Nanobody replacements against the heme exporter protein CcmA

The target was CcmA, the ATP-binding protein of a heme ABC exporter from Gammaproteobacteria, possibly a single domain of it: MEILVNSATCCINSNIIFENANISLTNSEICIIMGPNGCGKTTFIKCLCNIQNLEHGQVLIDSIDLRDADSNYLDNILYIGHKNSLNNDLTVKENLEYLSALDSTANNNEVNKINDAMEYFDLCRYRDFMVSTLSEGNKKKTSLARLIMSSKKIWLLDEPLSSLDEISTKNLINLFSEHQKKGGIIITSSHYDFSESVENFKLFRMEN

The starting binder was this nanobody (VHH): EVQLVESGGGLVQAGGSLRLSCVASGILFGLIPYAWYRQPPGNERDWVATITRTGTFYADSVKGRFTVSRDNAKNTLYLQMNSLEPEDTATYYCWDADEEIWGQGTLVTVSS

Here is the predicted structure of the unmutated complex.
């Protein structure tokens, strides 16, 4: 699979958010989008999901414009935004049950994946806790559990390292490497350059 | 800026049906989960249903009676409520998981 961002410009309310962006990615590559807060990283990721329109340029998926692509590309995307997207009125386990359906392919192994995800992110002791009672770091880990439960090839992640302690950060970066080994593609925003900890990377720096 | 506007609430007799609508100012995207919540008078908001790209999920209290659906061409989410009970009396809200934004709500009153 090849993803090509070709001379892409996005405007919101007549304001240029980013201009003339060019990136190419293929299997096993990670793109790290860097820049200060408010420089357009979130908007750029939303453009790759067809959530935000481009003013100029295009996104091509295997040489097909994203605007003309069928659902096959979107079916392979795991999108995790900057907010946790958790239901505060449900327990950790209940949240993981409905989150697994976001990325389900009608596989009946979902229960094992939920347990694996809770173990990976050290969430087992919080299984029956209401999400509203969790620390921000544990809410973030619960949202990131989707990475273990999902079979999606393309990960679009907005600030996934924020609010994580050092151990969890290292574990998440290791998970990125494991996904790359499987041929997965990762596009992620970050305040910090962690490229020394991964292979097959591209840095994309956004202006402010 | 995304805005959500609920409509379709009203007074209905027990056993009746209502269909709620939630119109988004932007495009509804399959990658974003959308949910319905309700707030009974004097109580906290309770989750009702979630619609995702691959499925629908319901609170136990509404399973088999309520159906969530979407019409992407109209940027509209629906909540079909059948076999209504007085316990379903609440203000109903839609919720965008990505922006964590609530609509203004629409009141449903079920009389016995």
């Amino acid at each position: 699979m090849e993803i090509l961002v070709n001379s892409a410009t996005c405007c919101i309310n007549s304001n240029i958010i980013f201009e003339n962006a060019n990136i190419s990615l293929t299997n096993s590559e990670i793109c790290i989008i860097m820049g200060p807060n408010g420089c357009g990283k979130t908007t750029f990721i939303k453009c790759l999901c067809n959530i935000q329109n481009l003013e100029h340029g295009q996104v091509l998926i295997d040489s097909i414009d994203l605007r003309d692509a069928d659902s096959n590309y979107l079916d392979n995307i795991l999108y995790i935004g900057h907010k946790n997207s958790l239901n505060n009125d449900l327990t950790v386990k209940e949240n993981l049950e409905y989150l697994s359906a976001l990325d389900s392919t009608a596989n009946n192994n979902e229960v094992n994946k939920i347990n694996d995800a809770m173990e990976y992110f050290d969430l087992c002791r919080y299984r029956d806790f209401m999400v509203s009672t969790l620390s921000e770091g544990n809410k973030k880990k619960t949202s990131l559990a989707r990475l273990i439960m999902s079979s999606k090839k393309i990960w679009l992640l907005d600030e996934p390292l924020s609010s994580l302690d050092e151990i969890s950060t290292k574990n998440l970066i290791n998970l990125f490497s494991e996904h790359q080994k499987k041929g997965g593609i990762i596009i992620t925003s970050s305040h910090y350059d962690f490229s020394e900890s991964v292979e097959n990377f591209k840095l994309f720096r956004m202006e402010n | 800026e995304v805005q959500l506007v609920e409509s379709g609430g009203g007074l209905v007799q027990a056993g009746g049906s209502l269909r709620l609508s939630c119109v988004a100012s932007g495009i509804l995207f399959g990658l974003i989960p959308y949910a319905w919540y309700r707030q009974p008078p004097g109580n906290e908001r309770d989750w009702v249903a979630t619609i995702t790209r691959t499925g629908t999920f319901y609170a136990d209290s509404v399973k088999g009676r309520f159906t969530v659906s979407r019409d992407n061409a109209k940027n509209t989410l629906y909540l079909q409520m059948n076999s209504l009970e007085p316990e379903d009396t609440a203000t109903y809200y839609c919720w965008d998981a990505d922006e964590e934004i609530w609509g203004q709500g629409t009141l449903v009153t079920v009389s016995s």

Residues are numbered sequentially along each chain, not by an antibody scheme. Nothing was measured in a lab: the structures were computed, and every effect was judged from the predicted interface.

The site combined helices, strands and loops. The nanobody's CDR1 lay against a largely nonpolar patch that included the target's Cys49, Ile51, Leu74, Ile77 and Tyr79. CDR2 met the helical target residues Asp75, Tyr98, Ala101 and Leu102. CDR3 reached the target's Lys46, Tyr79 and the loop bearing Lys83 and Ser85, while the framework touched Asn87 on that loop.

T54G, in CDR2 of the starting design, gave a predicted gain. The threonine had only grazed the target's Leu102, and glycine made no lasting contact. The binder's Tyr37 also stopped packing against target Asn87. These contacts do not explain the gain, though glycine may have let the loop bend more comfortably. This design became the current lead.

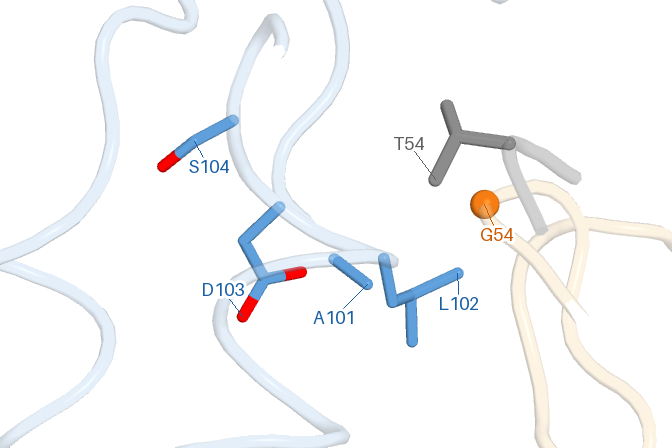
T54G near the target's Ala101, Leu102, Asp103 and Ser104, with the old side chain in gray, the new one in orange and target residues in blue. Each close-up shows one of several predicted models, with close polar atoms joined by dashes; the text counts only contacts that most of the models share.

E99I, in CDR3, brought a large predicted loss. The binder's Glu99 had formed a salt bridge with target Lys46 and a hydrogen bond from its backbone to Lys83. With isoleucine, the nanobody could not be placed reliably. A hydrocarbon side chain cannot pair with lysine, so the missing charge was a likely cause. Glutamate stayed.

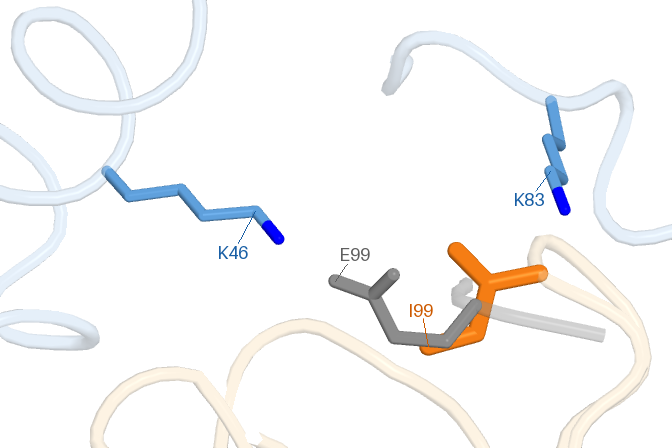
E99I laid onto the earlier design's pose, with the target's Lys46 and Lys83.

R53G, in CDR2, left the prediction about level. The arginine had made a salt bridge with the target's Asp75, whereas glycine had no consistent partner. In this design the ion pair seemed to add little, perhaps because water competes well for surface charges. The current lead kept its arginine.

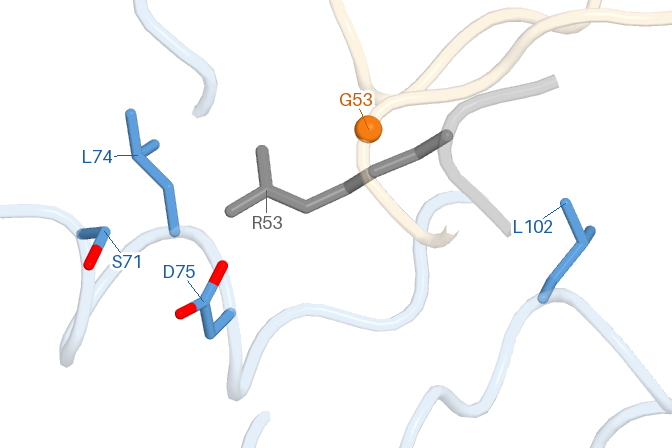
R53G with the target's Ser71, Leu74, Asp75 and Leu102.

With E100Y, in CDR3, the predicted gain was large. Glutamate had simply rested against the target's Lys83. Tyrosine packed against both Lys83 and Ser85 and hydrogen-bonded to the target backbone at Lys83 and Leu86. The binder's Pro33 also came into contact with Ser85. Tyrosine probably suited this loop because it offers a broad ring for packing and a hydroxyl for exposed backbone groups. The current lead now carried T54G and E100Y.

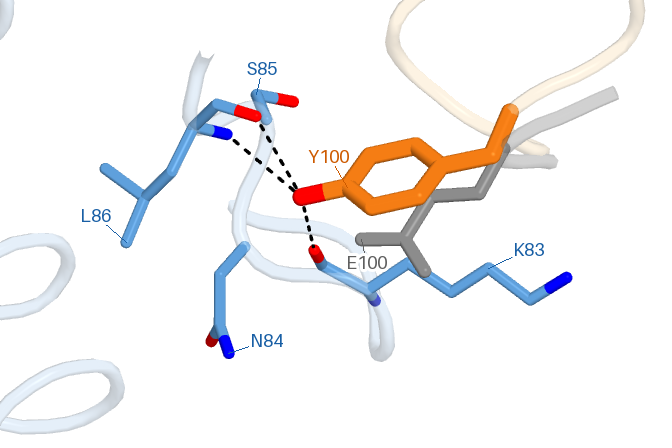
E100Y with target residues Lys83, Asn84, Ser85 and Leu86.

R53G, made this time alongside the binder's Tyr100, was expected to hurt greatly. In the current lead, Arg53 paired with target Asp75, lay against Leu74 and hydrogen-bonded to the backbone of Ser71. Glycine merely brushed the target's Leu102. Two other contacts disappeared, binder Leu31 with target Tyr79 and binder Pro33 with target Ser85. The arginine had more partners here than when its removal was neutral, which suggests that its value depended on how the rest of the nanobody sat. It was retained.

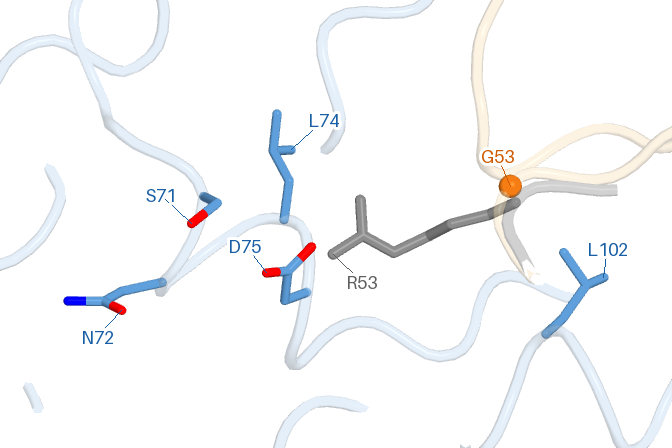
R53G with the target's Ser71, Asn72, Leu74, Asp75 and Leu102.

Y100D produced a large predicted loss. Aspartate still touched the target's Lys83, but lacked the tyrosine's packing on Ser85 and its hydrogen bonds to the loop backbone. The binder's Arg53 also let go of target Ser71 and Leu74. Both acids at this position fared far worse than tyrosine, so reach and ring surface apparently counted for more than a negative charge near the lysine. Tyrosine stayed.

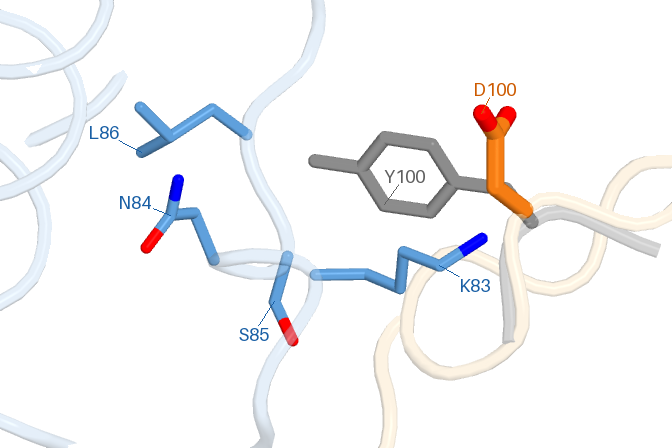
Y100D with target residues Lys83 through Leu86.

G55D, in CDR2, was expected to hurt considerably. Glycine had made only glancing contact with the target's Ala101, and aspartate packed against it. Meanwhile the binder's Arg53 ended up close to the like-charged target Lys152, and binder Pro33 lost target Ser85. Alanine offers nothing to a carboxylate, and the added side chain may have shifted the loop. The replacement was dropped.

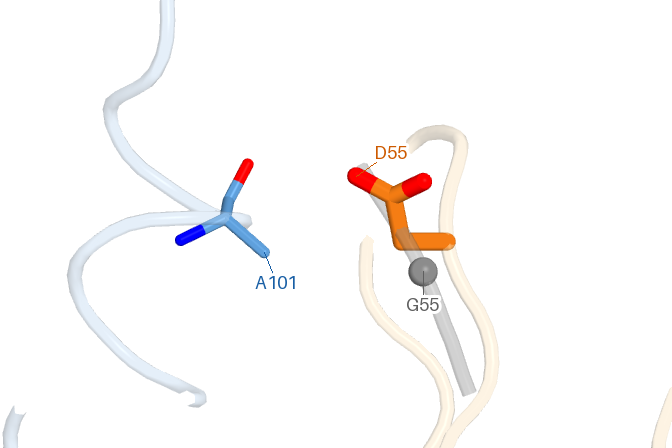
G55D with the target's Ala101.

G30R, in CDR1, resulted in a large predicted loss. Glycine had sat lightly by the target's Leu74 and Leu102, while arginine formed a salt bridge with Asp75. The neighboring contacts rearranged: binder Phe29, Leu31 and Ile32 lost target Asn50, Leu74 and Ile51, respectively. Binder Phe29 and Ile32 picked up target Tyr79, and framework Trp47 picked up target Asn87. The new ion pair apparently did not make up for disturbing the fit of CDR1, and glycine was kept.

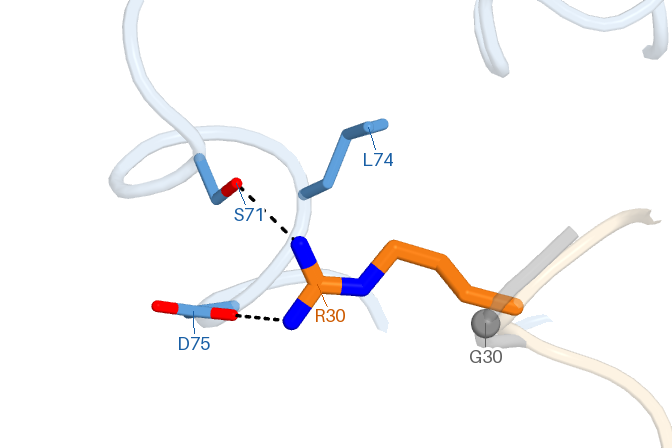
G30R with the target's Ser71, Leu74 and Asp75.

For L31Y, also in CDR1, the predicted loss was large. Leucine had nestled among the target's Cys49, Leu74, Ile77 and Tyr79, and the tyrosine design yielded no dependable binding pose. This mostly nonpolar patch probably fitted leucine closely, leaving little room for a longer, rigid ring with a polar tip. The current lead was unchanged.

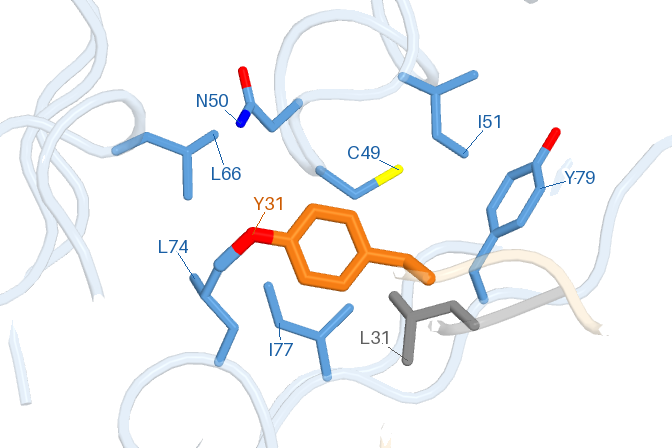
L31Y among target residues including Cys49, Leu74, Ile77 and Tyr79.

F29S, in the same loop, was expected to help. Phenylalanine had packed against the target's Cys49, Asn50, Ile51 and Leu74, whereas serine scarcely reached Ile51. Framework Trp47 gained contact with target Asn87, while binder Leu31 lost target Ile77 and binder Arg53 lost its hydrogen bond to target Ser71. The contacts give no clear reason for the gain, although removing the ring may have let the nanobody settle differently. F29S joined T54G and E100Y in the current lead.

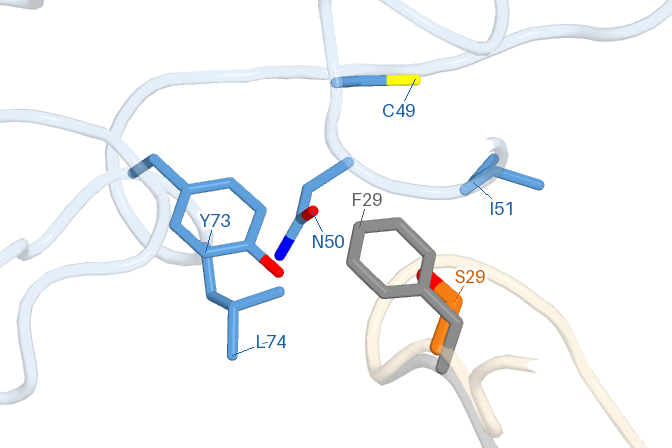
F29S with the target's Cys49, Asn50, Ile51, Tyr73 and Leu74.

D98Y, in CDR3, gave a predicted loss. Aspartate had formed a salt bridge with the target's Lys46, and had both packed against and hydrogen-bonded to Tyr79. The new tyrosine packed against target Tyr79 and Ser85 and made hydrogen bonds to Arg146 and the Tyr79 backbone, but the salt bridge was gone. Binder Tyr100 traded its hydrogen bond to target Leu86 for one to Asn84. In the framework, Tyr37 lost its hydrogen bond to target Asn87 and Trp47 came against target Asp89. The new contacts seemed not to repay the lost ion pair, and aspartate stayed.

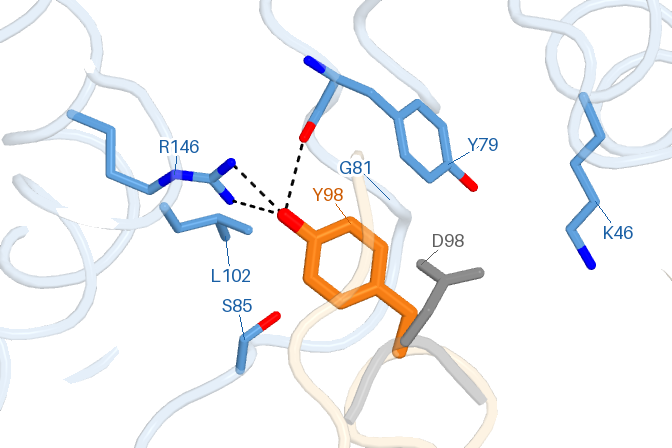
D98Y with target residues including Lys46, Tyr79, Ser85 and Arg146.

T52L, in CDR2, was expected to hurt badly. Threonine had rested on the target's Leu102, and leucine touched both Leu102 and the target's Tyr98. The contacts alone do not account for the result. The larger side chain may have crowded the helix, or the loop may have needed threonine to hold its shape. Threonine was kept.

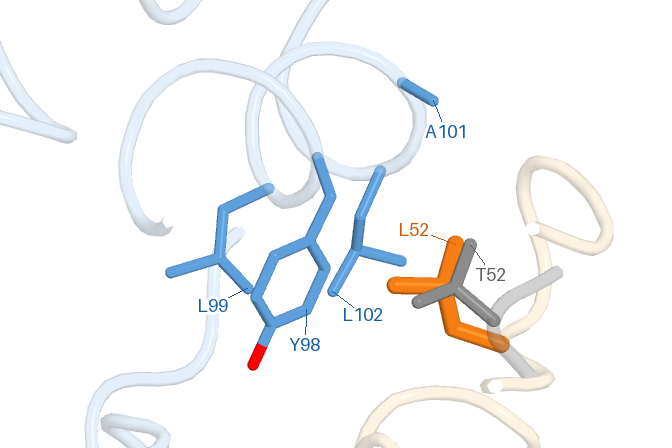
T52L with the target's Tyr98, Leu99, Ala101 and Leu102.

F57M, also in CDR2, made little predicted difference. The phenylalanine ring had lain against the target's Glu97, Tyr98 and Ala101. Methionine only skimmed target Leu90, Glu94, Glu97 and Tyr98, and binder Trp47 lost its contact with target Asn87. Close aromatic packing therefore seemed dispensable here, but the current lead kept phenylalanine.

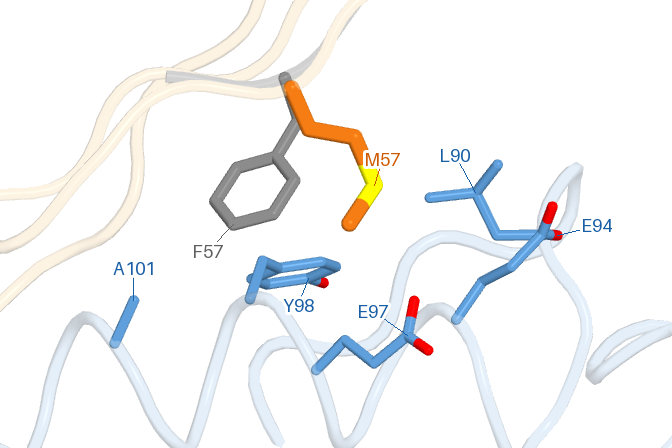
F57M with the target's Leu90, Glu94, Glu97, Tyr98 and Ala101.

The prediction was essentially unchanged by E99D. Aspartate gave up the glutamate's packing against target Lys46, but preserved the salt bridge to it and the backbone hydrogen bond to target Lys83. Set beside the isoleucine design, this suggested that charge mattered more than side-chain length. Glutamate remained in the current lead.

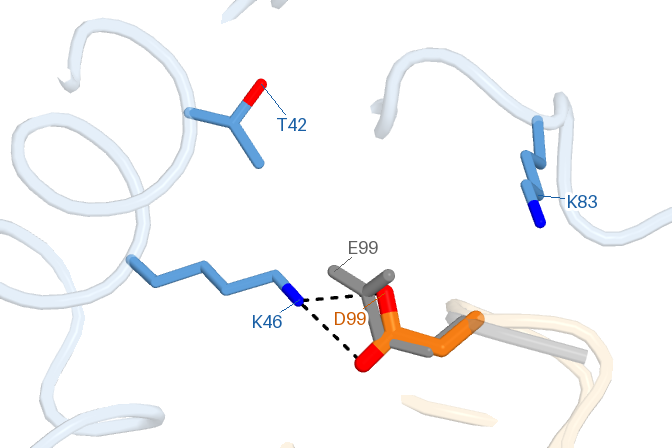
E99D with the target's Thr42, Lys46 and Lys83.

P33D, in CDR1, led to a large predicted loss. Proline had packed against the target's Tyr98 and Leu102, and with aspartate no trustworthy pose emerged. Placing a charge against these hydrophobic side chains was probably costly, and the loop may also have missed proline's rigidity. The replacement was discarded.

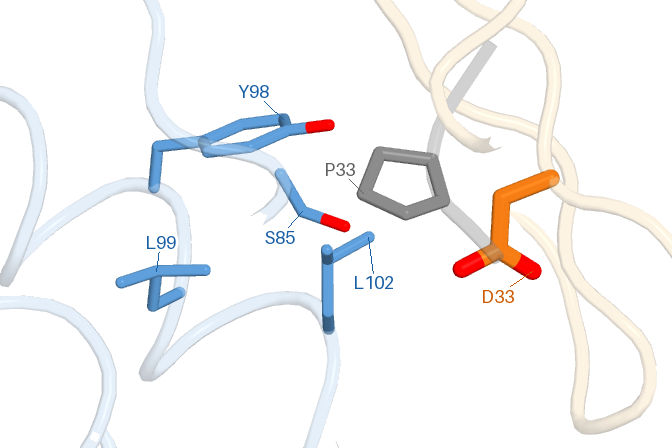
P33D with the target's Ser85, Tyr98, Leu99 and Leu102.

E99A was expected to hurt severely. Alanine could not reproduce the glutamate's salt bridge or packing with target Lys46, and the nanobody's placement became uncertain. Since a small and a bulky neutral residue both did poorly while aspartate was tolerated, the negative charge was most likely what this position needed. Glutamate again stayed.

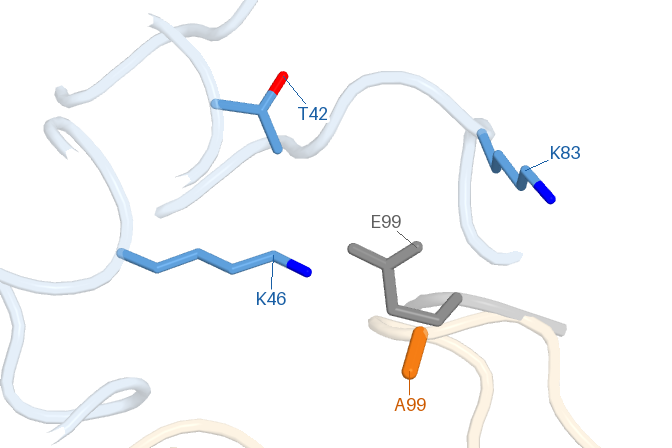
E99A superimposed on the earlier design's pose, with the target's Thr42, Lys46 and Lys83.

L31G came with a large predicted loss. Leucine had packed against the target's Cys49, Leu74 and Tyr79, and without its side chain there was no convincing pose. Glycine presumably left that patch uncovered and loosened the loop. Together with the tyrosine design, this pointed to a need for a medium-sized hydrophobic residue, and leucine was retained.

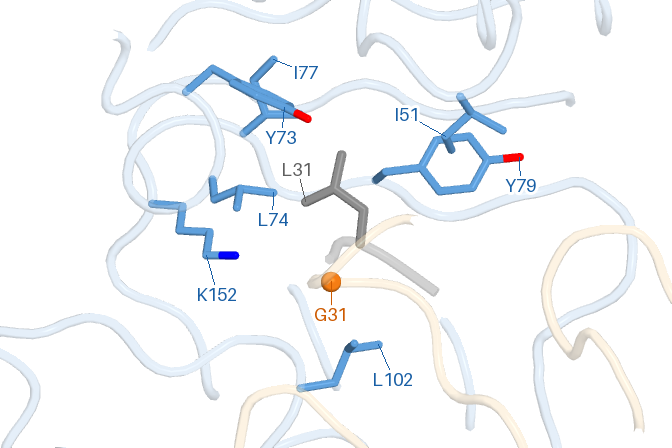
L31G laid onto the earlier design's pose, with target residues including Ile51, Leu74, Ile77 and Tyr79.

The best design overall carried F29S, T54G and E100Y. It showed a large predicted gain over the start, and its interface was modelled with confidence.

Its sequence was: EVQLVESGGGLVQAGGSLRLSCVASGILSGLIPYAWYRQPPGNERDWVATITRGGTFYADSVKGRFTVSRDNAKNTLYLQMNSLEPEDTATYYCWDADEYIWGQGTLVTVSS

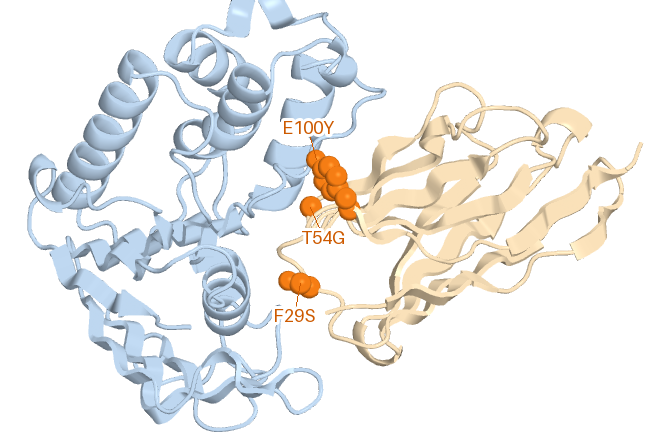
The whole final complex, with the target in pale blue, the binder in pale orange and the side chains that differ from the start as orange spheres.

Against this target, the predictions favored a hydrophobic CDR1 paired with an acidic and aromatic CDR3. Binder position 31 did best with leucine against the target's Cys49, Leu74 and Tyr79, and position 33 with proline against the target's Tyr98 and Leu102. The target's Lys46 called for either acid at binder position 99 and preferred aspartate to tyrosine at 98. Tyrosine at binder position 100 suited the target loop from Lys83 to Leu86, and once it was present, the binder's Arg53 was worth keeping opposite target Asp75.

Elsewhere in the binder, the predictions favored small residues: serine at 29, threonine at 52 and glycine at 30, 54 and 55. Position 57 accepted phenylalanine or methionine. They argued against losing the charge at 99, putting an acid at 33, 55 or 100, moving to a much larger or smaller residue at 31, and adding bulk at 30 or 52, even where it brought a new contact.